Scientist: What surface of the target does this nanobody cover?

Colleague: A mostly helical face of an XRE-family helix-turn-helix transcriptional regulator from Pseudomonadota, where hydrophobic side chains lie among charged ones. All the structures and binding effects we discuss are computed, not measured.

Scientist: The target is: MNIGRAIRLCRTKREASQGAVARQASCSVSYLSMLENNKRDPTLSTLIRVAQALQVPVGLLFFLASEQEDLGPIDEKTAGDLMQSILASLAKPTNATAQTGEQHG

The starting nanobody is: QVQLVESGGGLVQPGGSLRLSCAASGRVFELDWMNWVRQPPGKGLEWVSGIFVWRNFTNYADSVEGRFTIIRDNDKKMVYLQMTSLKTEDTAVYYCARTDFLDPHKIYEGQGTQVTVSS

Modelled complex:
Amino acid sequence: MNIGRAIRLCRTKREASQGAVARQASCSVSYLSMLENNKRDPTLSTLIRVAQALQVPVGLLFFLASEQEDLGPIDEKTAGDLMQSILASLAKPTNATAQTGEQHG
Amino acid sequence: QVQLVESGGGLVQPGGSLRLSCAASGRVFELDWMNWVRQPPGKGLEWVSGIFVWRNFTNYADSVEGRFTIIRDNDKKMVYLQMTSLKTEDTAVYYCARTDFLDPHKIYEGQGTQVTVSS
């Protein structure tokens, strides 16, 4: 489980500074920096606030933090199929004209 | 600026093999859902295969499963499509496409590379 790397990747993807995310999550910049560098284990409530500041569901943050052993018996094909379904669902607003053949990519 | 450049297309006989390449540039490649889509002559786009670059999670269209393999090289920011047992119905322009994991309605596509399978 690498929660710090998952936080950093999401923050970088959002093009957000540590200061902006820390303010939104009600924590210090130094604390967020320690989380991102795996120097401290966060509480669940802190993780929820950080995920909200990053505009990412906390479940997806845990998935990004997971390593192969954290998935238990779920194989890579099943995990890929599930993730593709999740991403496809997130890409579809309530637009009735969207084709089923429209791709994630 | 994100750019995708495809290469490796060409003319091949049925039963043959090709390896397509997709070079990605830009920020945080690791959160991309990289895909191959194809457009057969006179038809719309059809999804072929995808990979979540972070975890090597792969998925395939039924029509290519067992024949095509999607491969990542995160150090070089490359994605490949290894195609084997090619059929005439695989003839298409093949596009590499990138979906942002955090913003999945943003889709980036390259210029495409032509694959022609004919005897």

Numbering runs sequentially along each chain, without an antibody scheme. What do L31M, W33N and L102Q do?

Colleague: That design ranks lower than the start. It makes the binding loops CDR1 and CDR3 more polar, but neither it nor the start has a reliable modelled pose, so contacts cannot explain the result.

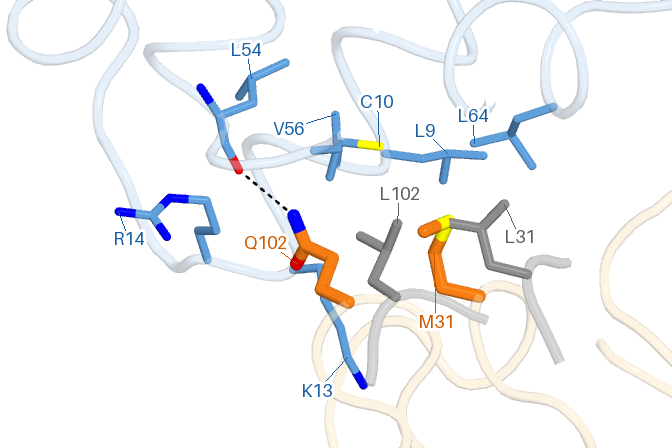
L102Q and L31M near target Leu9, Cys10, Lys13 and Val56, with old side chains gray, new ones orange and target residues blue. The close-ups each come from a single predicted structure, whose polar contacts are dashed; the description keeps to bonds found in a majority of the models.

Scientist: How about W54I and N59T, in and beside CDR2?

Colleague: Predicted affinity falls. Losing the broad tryptophan ring may cost packing, though the binder's placement remains uncertain.

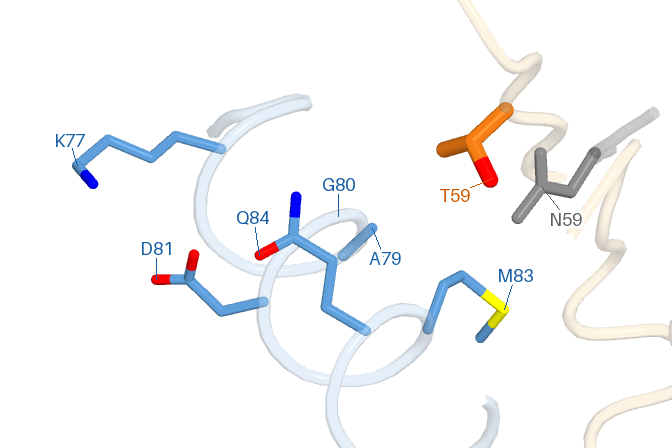
N59T beside target Gly80, Asp81 and Gln84.

Scientist: And D100Q with L102I?

Colleague: It comes out behind the start in the prediction. CDR3 loses a negative charge and gains a side chain that branches closer to the backbone, with no dependable structure to show which matters.

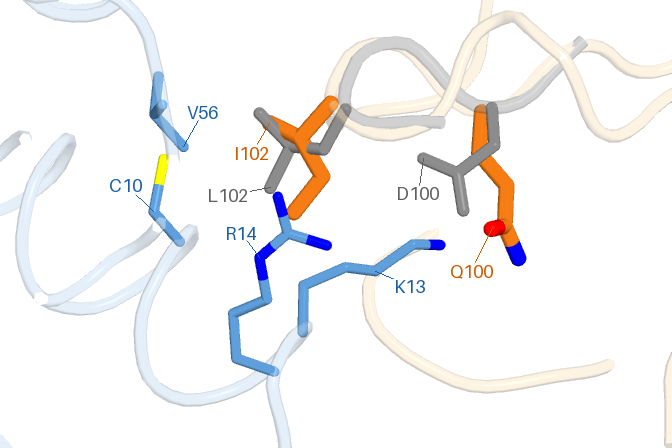
L102I and D100Q near target Cys10, Lys13, Arg14 and Val56.

Scientist: What happens with L31Y and P104K?

Colleague: This ranks lower too. Tyrosine adds bulk to CDR1, and lysine replaces a rigid CDR3 proline with a flexible, charged chain. Their contacts are unresolved.

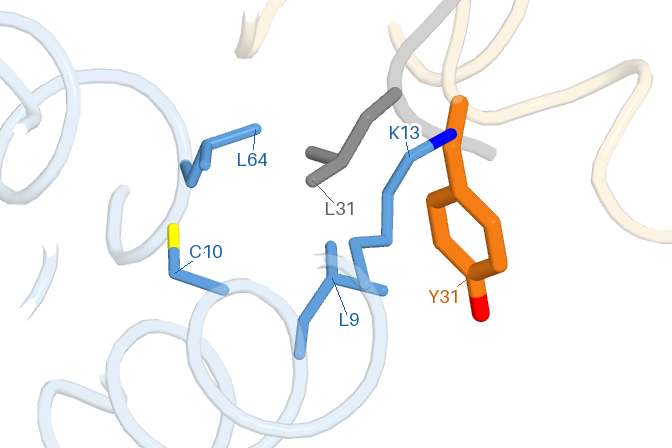
L31Y near target Leu9, Cys10, Lys13 and Leu64.

Scientist: What about V28L with F101I?

Colleague: Predicted affinity rises, making this the running best, and a credible pose appears. Binder Leu28 rests against target Thr12 and Lys13, with a backbone hydrogen bond to the latter. Binder Ile101 meets target Leu64 and Leu87. Isoleucine may fit those leucines better than a phenyl ring, but the two mutations cannot be credited separately.

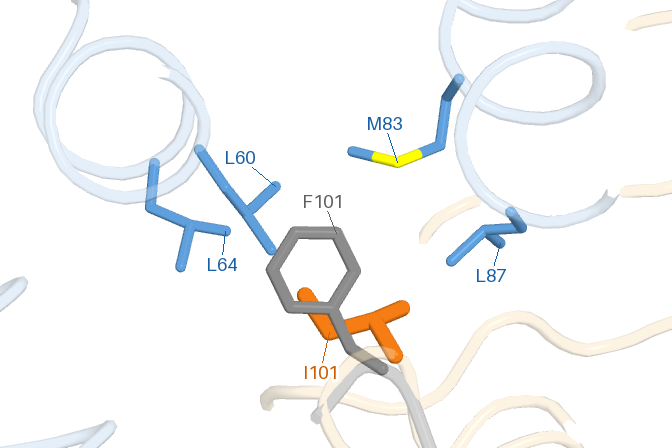
F101I among target Leu60, Leu64, Met83 and Leu87.

Scientist: From there, what do L28K, L102Q and H105F do?

Colleague: The design ranks far lower and has no reliable pose. Binder Leu102 had nestled against target Cys10, Lys13, Arg14 and Val56, while binder His105 only grazed target Ala91 and Lys92. Making both leucines polar plausibly sacrifices hydrophobic packing.

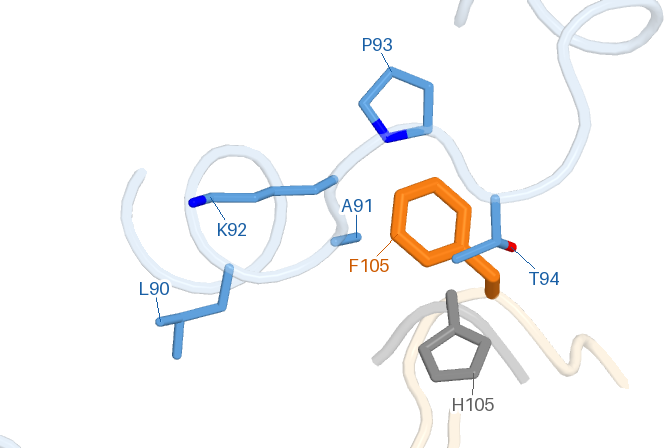
H105F, laid onto the earlier design's pose, near target Ala91 and Lys92.

Scientist: And W33M with T58K?

Colleague: Predicted affinity is lower, and the placement becomes uncertain. In the running best, binder Trp33 spans target Gly80, Met83, Gln84 and Leu87, and binder Thr58 shares a backbone hydrogen bond with target Glu76. Methionine may cover that helix less well than a flat ring.

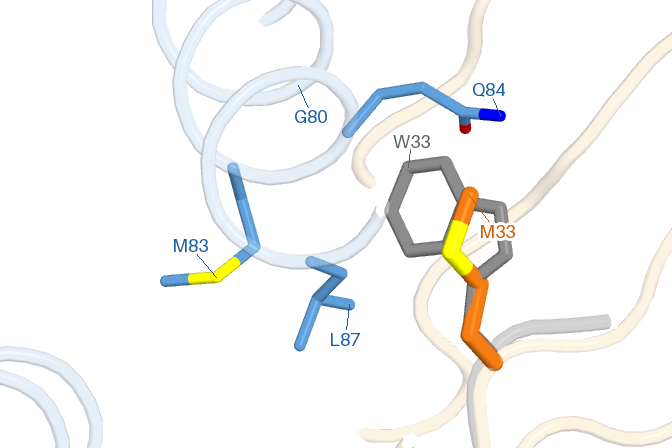
W33M facing target Gly80, Met83, Gln84 and Leu87.

Scientist: How do F57T and L102I fare?

Colleague: They come out far behind in the prediction, with no trustworthy new contacts. Binder Phe57 had lain against target Phe63, Leu71 and Ala79, a hydrophobic patch that threonine is probably too small and polar to fill. Reshaping binder Leu102 could also contribute.

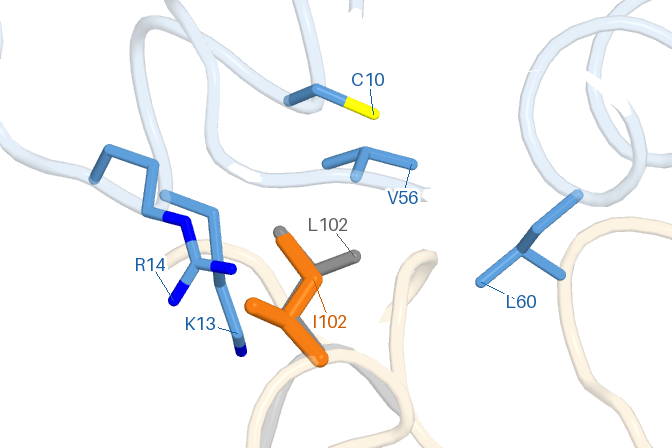
L102I, laid onto the earlier design's pose, near target Cys10, Lys13, Arg14 and Val56.

Scientist: What about L28V, N56G and F57W?

Colleague: Predicted affinity rises sharply, and all three carry forward. Binder Trp57 contacts target Phe63, Glu76, Ala79 and Met83. Binder Gly56 gives up asparagine's hydrogen bond to target Glu76, while the restored Val28 keeps leucine's contacts and adds target Leu9. Nearby CDR1 residues gain contacts too, though binder Arg55 and Asn59 lose some. Perhaps the larger ring fills the patch while glycine lets the loop adjust, but no mutation is isolated.

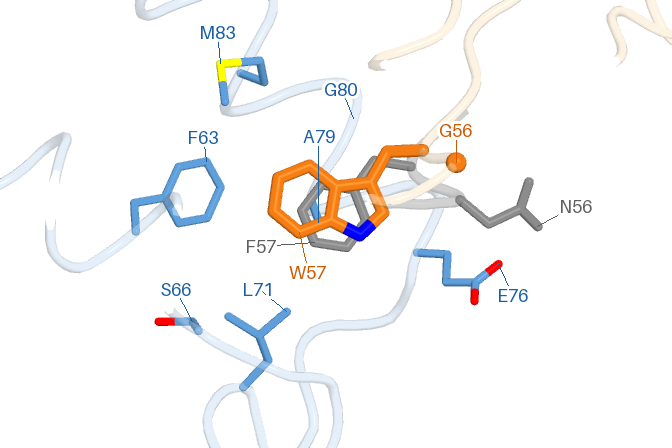
F57W and N56G near target Phe63, Glu76, Ala79 and Met83.

Scientist: And V28L, W57F and I101L?

Colleague: Together they are predicted to destabilize the complex greatly, leaving no clear pose. Binder Leu28 and Phe57 both belonged to an earlier running best, so context may matter. The smaller ring, or altered branching against target Leu64 and Leu87, could loosen the fit.

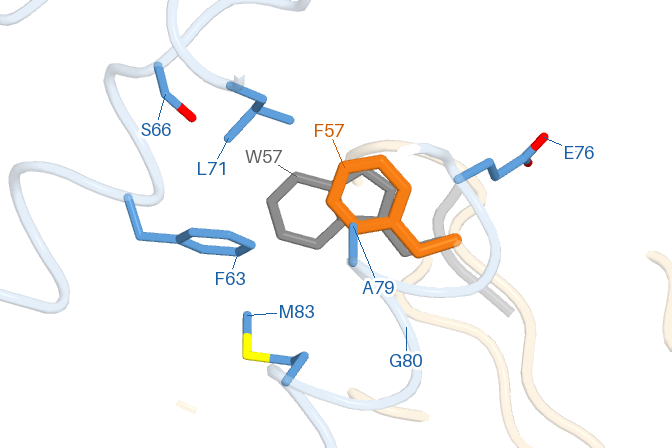
W57F near target Phe63, Leu71, Ala79 and Met83.

Scientist: What do T58Y and I107T do?

Colleague: The design ranks far higher and becomes the running best. Binder Thr58 had only brushed target Lys77 and Gly80. Tyr58 lies against target Glu76 and Lys77, with a backbone-to-backbone hydrogen bond to the glutamate. Its ring may suit the hydrocarbon stretches of those charged side chains. Binder position 107 makes no lasting target contact either way, although an indirect effect is possible.

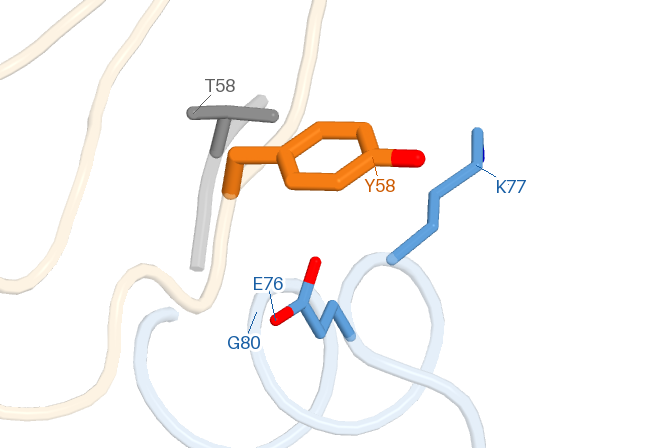
T58Y beside target Glu76, Lys77 and Gly80.

Scientist: How about D32S, Y58Q and P104N?

Colleague: Predicted affinity falls steeply. Binder Ser32 loses aspartate's salt bridge to target Lys13, and binder Gln58 merely grazes target Lys77. Binder Asn104 loses proline's packing against target Leu87, Leu90 and Ala91. New contacts elsewhere, including a salt bridge from binder Asp100 to target Lys13, apparently cannot compensate.

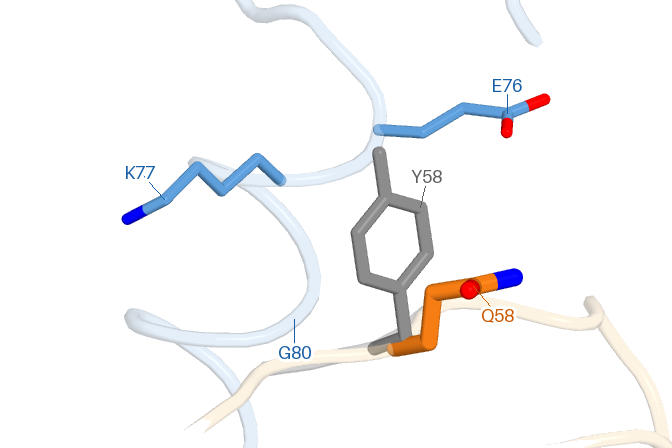
Y58Q beside target Glu76, Lys77 and Gly80.

Scientist: What happens with R27K, D100E and I101P?

Colleague: That ranks lower. Binder Lys27 keeps the backbone hydrogen bond to target Lys13 and the salt bridge to target Glu15, but no longer packs against the glutamate. Binder Glu100 touches target Lys13 as aspartate did. Binder Pro101 retains target Leu87 but loses Leu64, so reduced packing may be the cost.

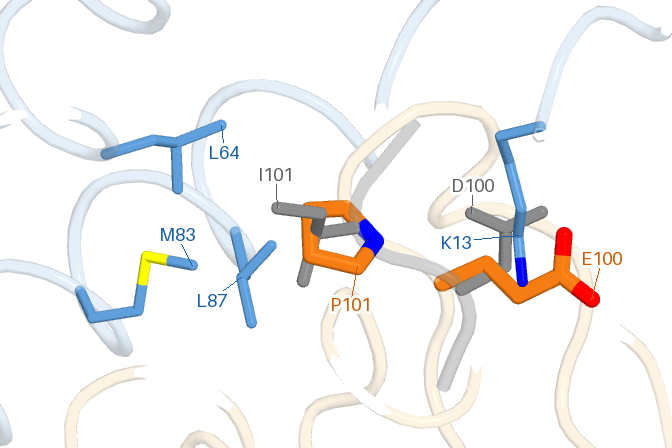
I101P and D100E near target Lys13, Leu64 and Leu87.

Scientist: And R55G with L102N?

Colleague: Predicted affinity is far lower, and the binder cannot be placed reliably. Its Arg55 had hydrogen-bonded to the backbone of target Leu64, Ala65 and Ser66 and formed a salt bridge with target Glu67. Glycine has no side chain for that, and asparagine is probably a poor substitute for leucine against target Cys10 and Val56.

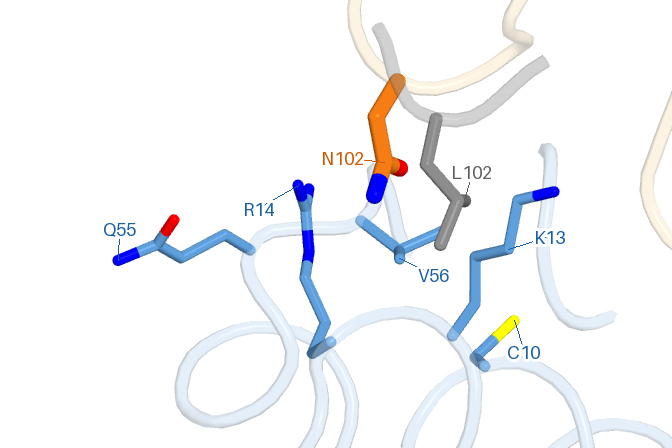
L102N, laid onto the earlier design's pose, near target Cys10, Lys13, Arg14 and Val56.

Scientist: How do F52Y and I101Y fare?

Colleague: They come out far behind in the prediction, without a dependable pose. Binder Phe52 had touched target Leu64 and Met83, sharing that leucine with binder Ile101. Tyrosines might crowd this hydrophobic spot or bury hydroxyls without partners.

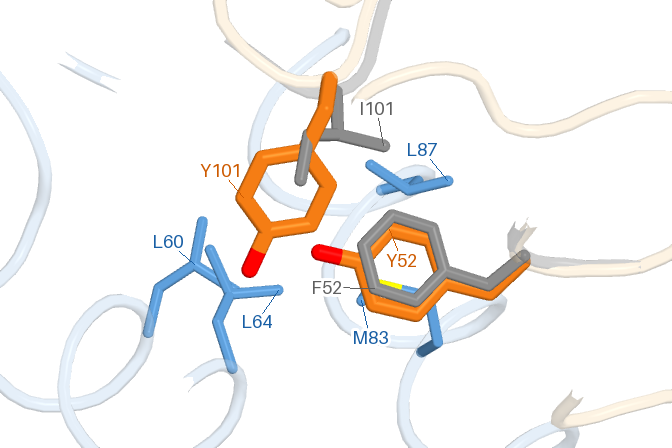
I101Y and F52Y, laid onto the earlier design's pose, near target Leu64, Met83 and Leu87.

Scientist: What about W54M, Y58I and N59R?

Colleague: The design ranks far lower. Binder Trp54 had covered target Arg5, Ala6, Leu9 and Leu64, whereas methionine reaches only Leu64. Binder Ile58 has no persistent contact. Binder Arg59 trades hydrogen bonds to target Asp81 and Gln84 for a salt bridge with the aspartate, and binder Glu30 loses its salt bridge to target Arg5. The lost aromatic packing may outweigh what is gained.

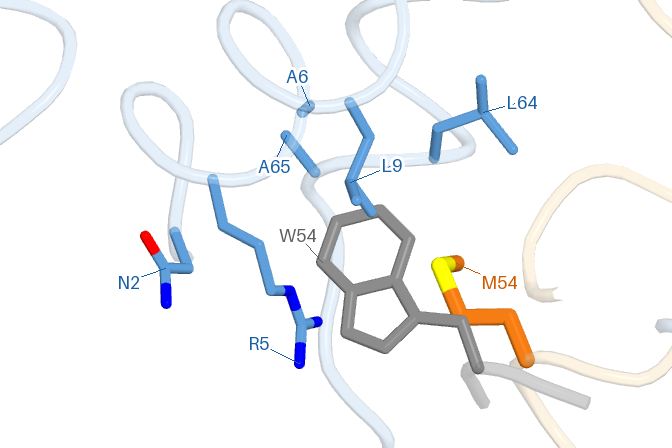
W54M near target Arg5, Ala6, Leu9 and Leu64.

Scientist: Which design is best overall?

Colleague: The one carrying N56G, F57W, T58Y, F101I and I107T, whose predicted affinity is far higher than the start's: QVQLVESGGGLVQPGGSLRLSCAASGRVFELDWMNWVRQPPGKGLEWVSGIFVWRGWYNYADSVEGRFTIIRDNDKKMVYLQMTSLKTEDTAVYYCARTDILDPHKTYEGQGTQVTVSS

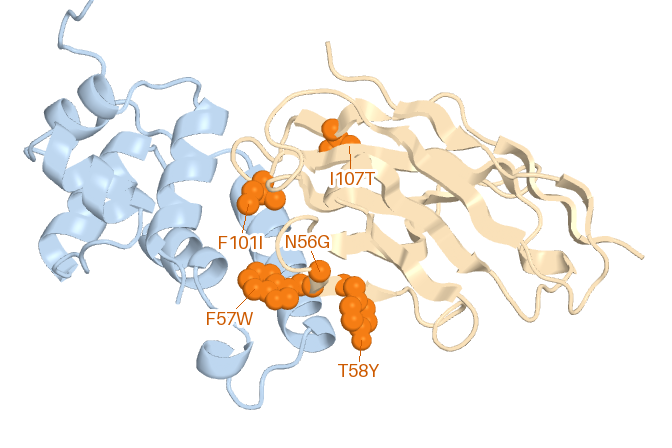
The whole final complex, with the target pale blue, the binder pale orange and side chains that differ from the start as orange spheres.

Scientist: So what does this target want from a binder?

Colleague: The predictions favor a closely fitted hydrophobic center, though grouped mutations make each preference an inference. On the binder, that means broad rings at Trp33, Trp54 and Trp57, with Phe52 and Ile101, around target Phe63, Leu64, Met83 and Leu87. They also favor binder Tyr58 against target Glu76 and Lys77, a flexible Gly56 in the same loop, and nonpolar packing from binder Val28, Leu31, Leu102 and Pro104.

Around that center, binder Arg27, Glu30, Asp32 and Arg55 complement the charges of target Glu15, Arg5, Lys13 and Glu67, respectively. The predictions disfavor shrinking the aromatic side chains, making the packing positions polar or removing those charges. Shape seems to matter too, since designs that swap leucine and isoleucine at binder positions 101 or 102 rank lower.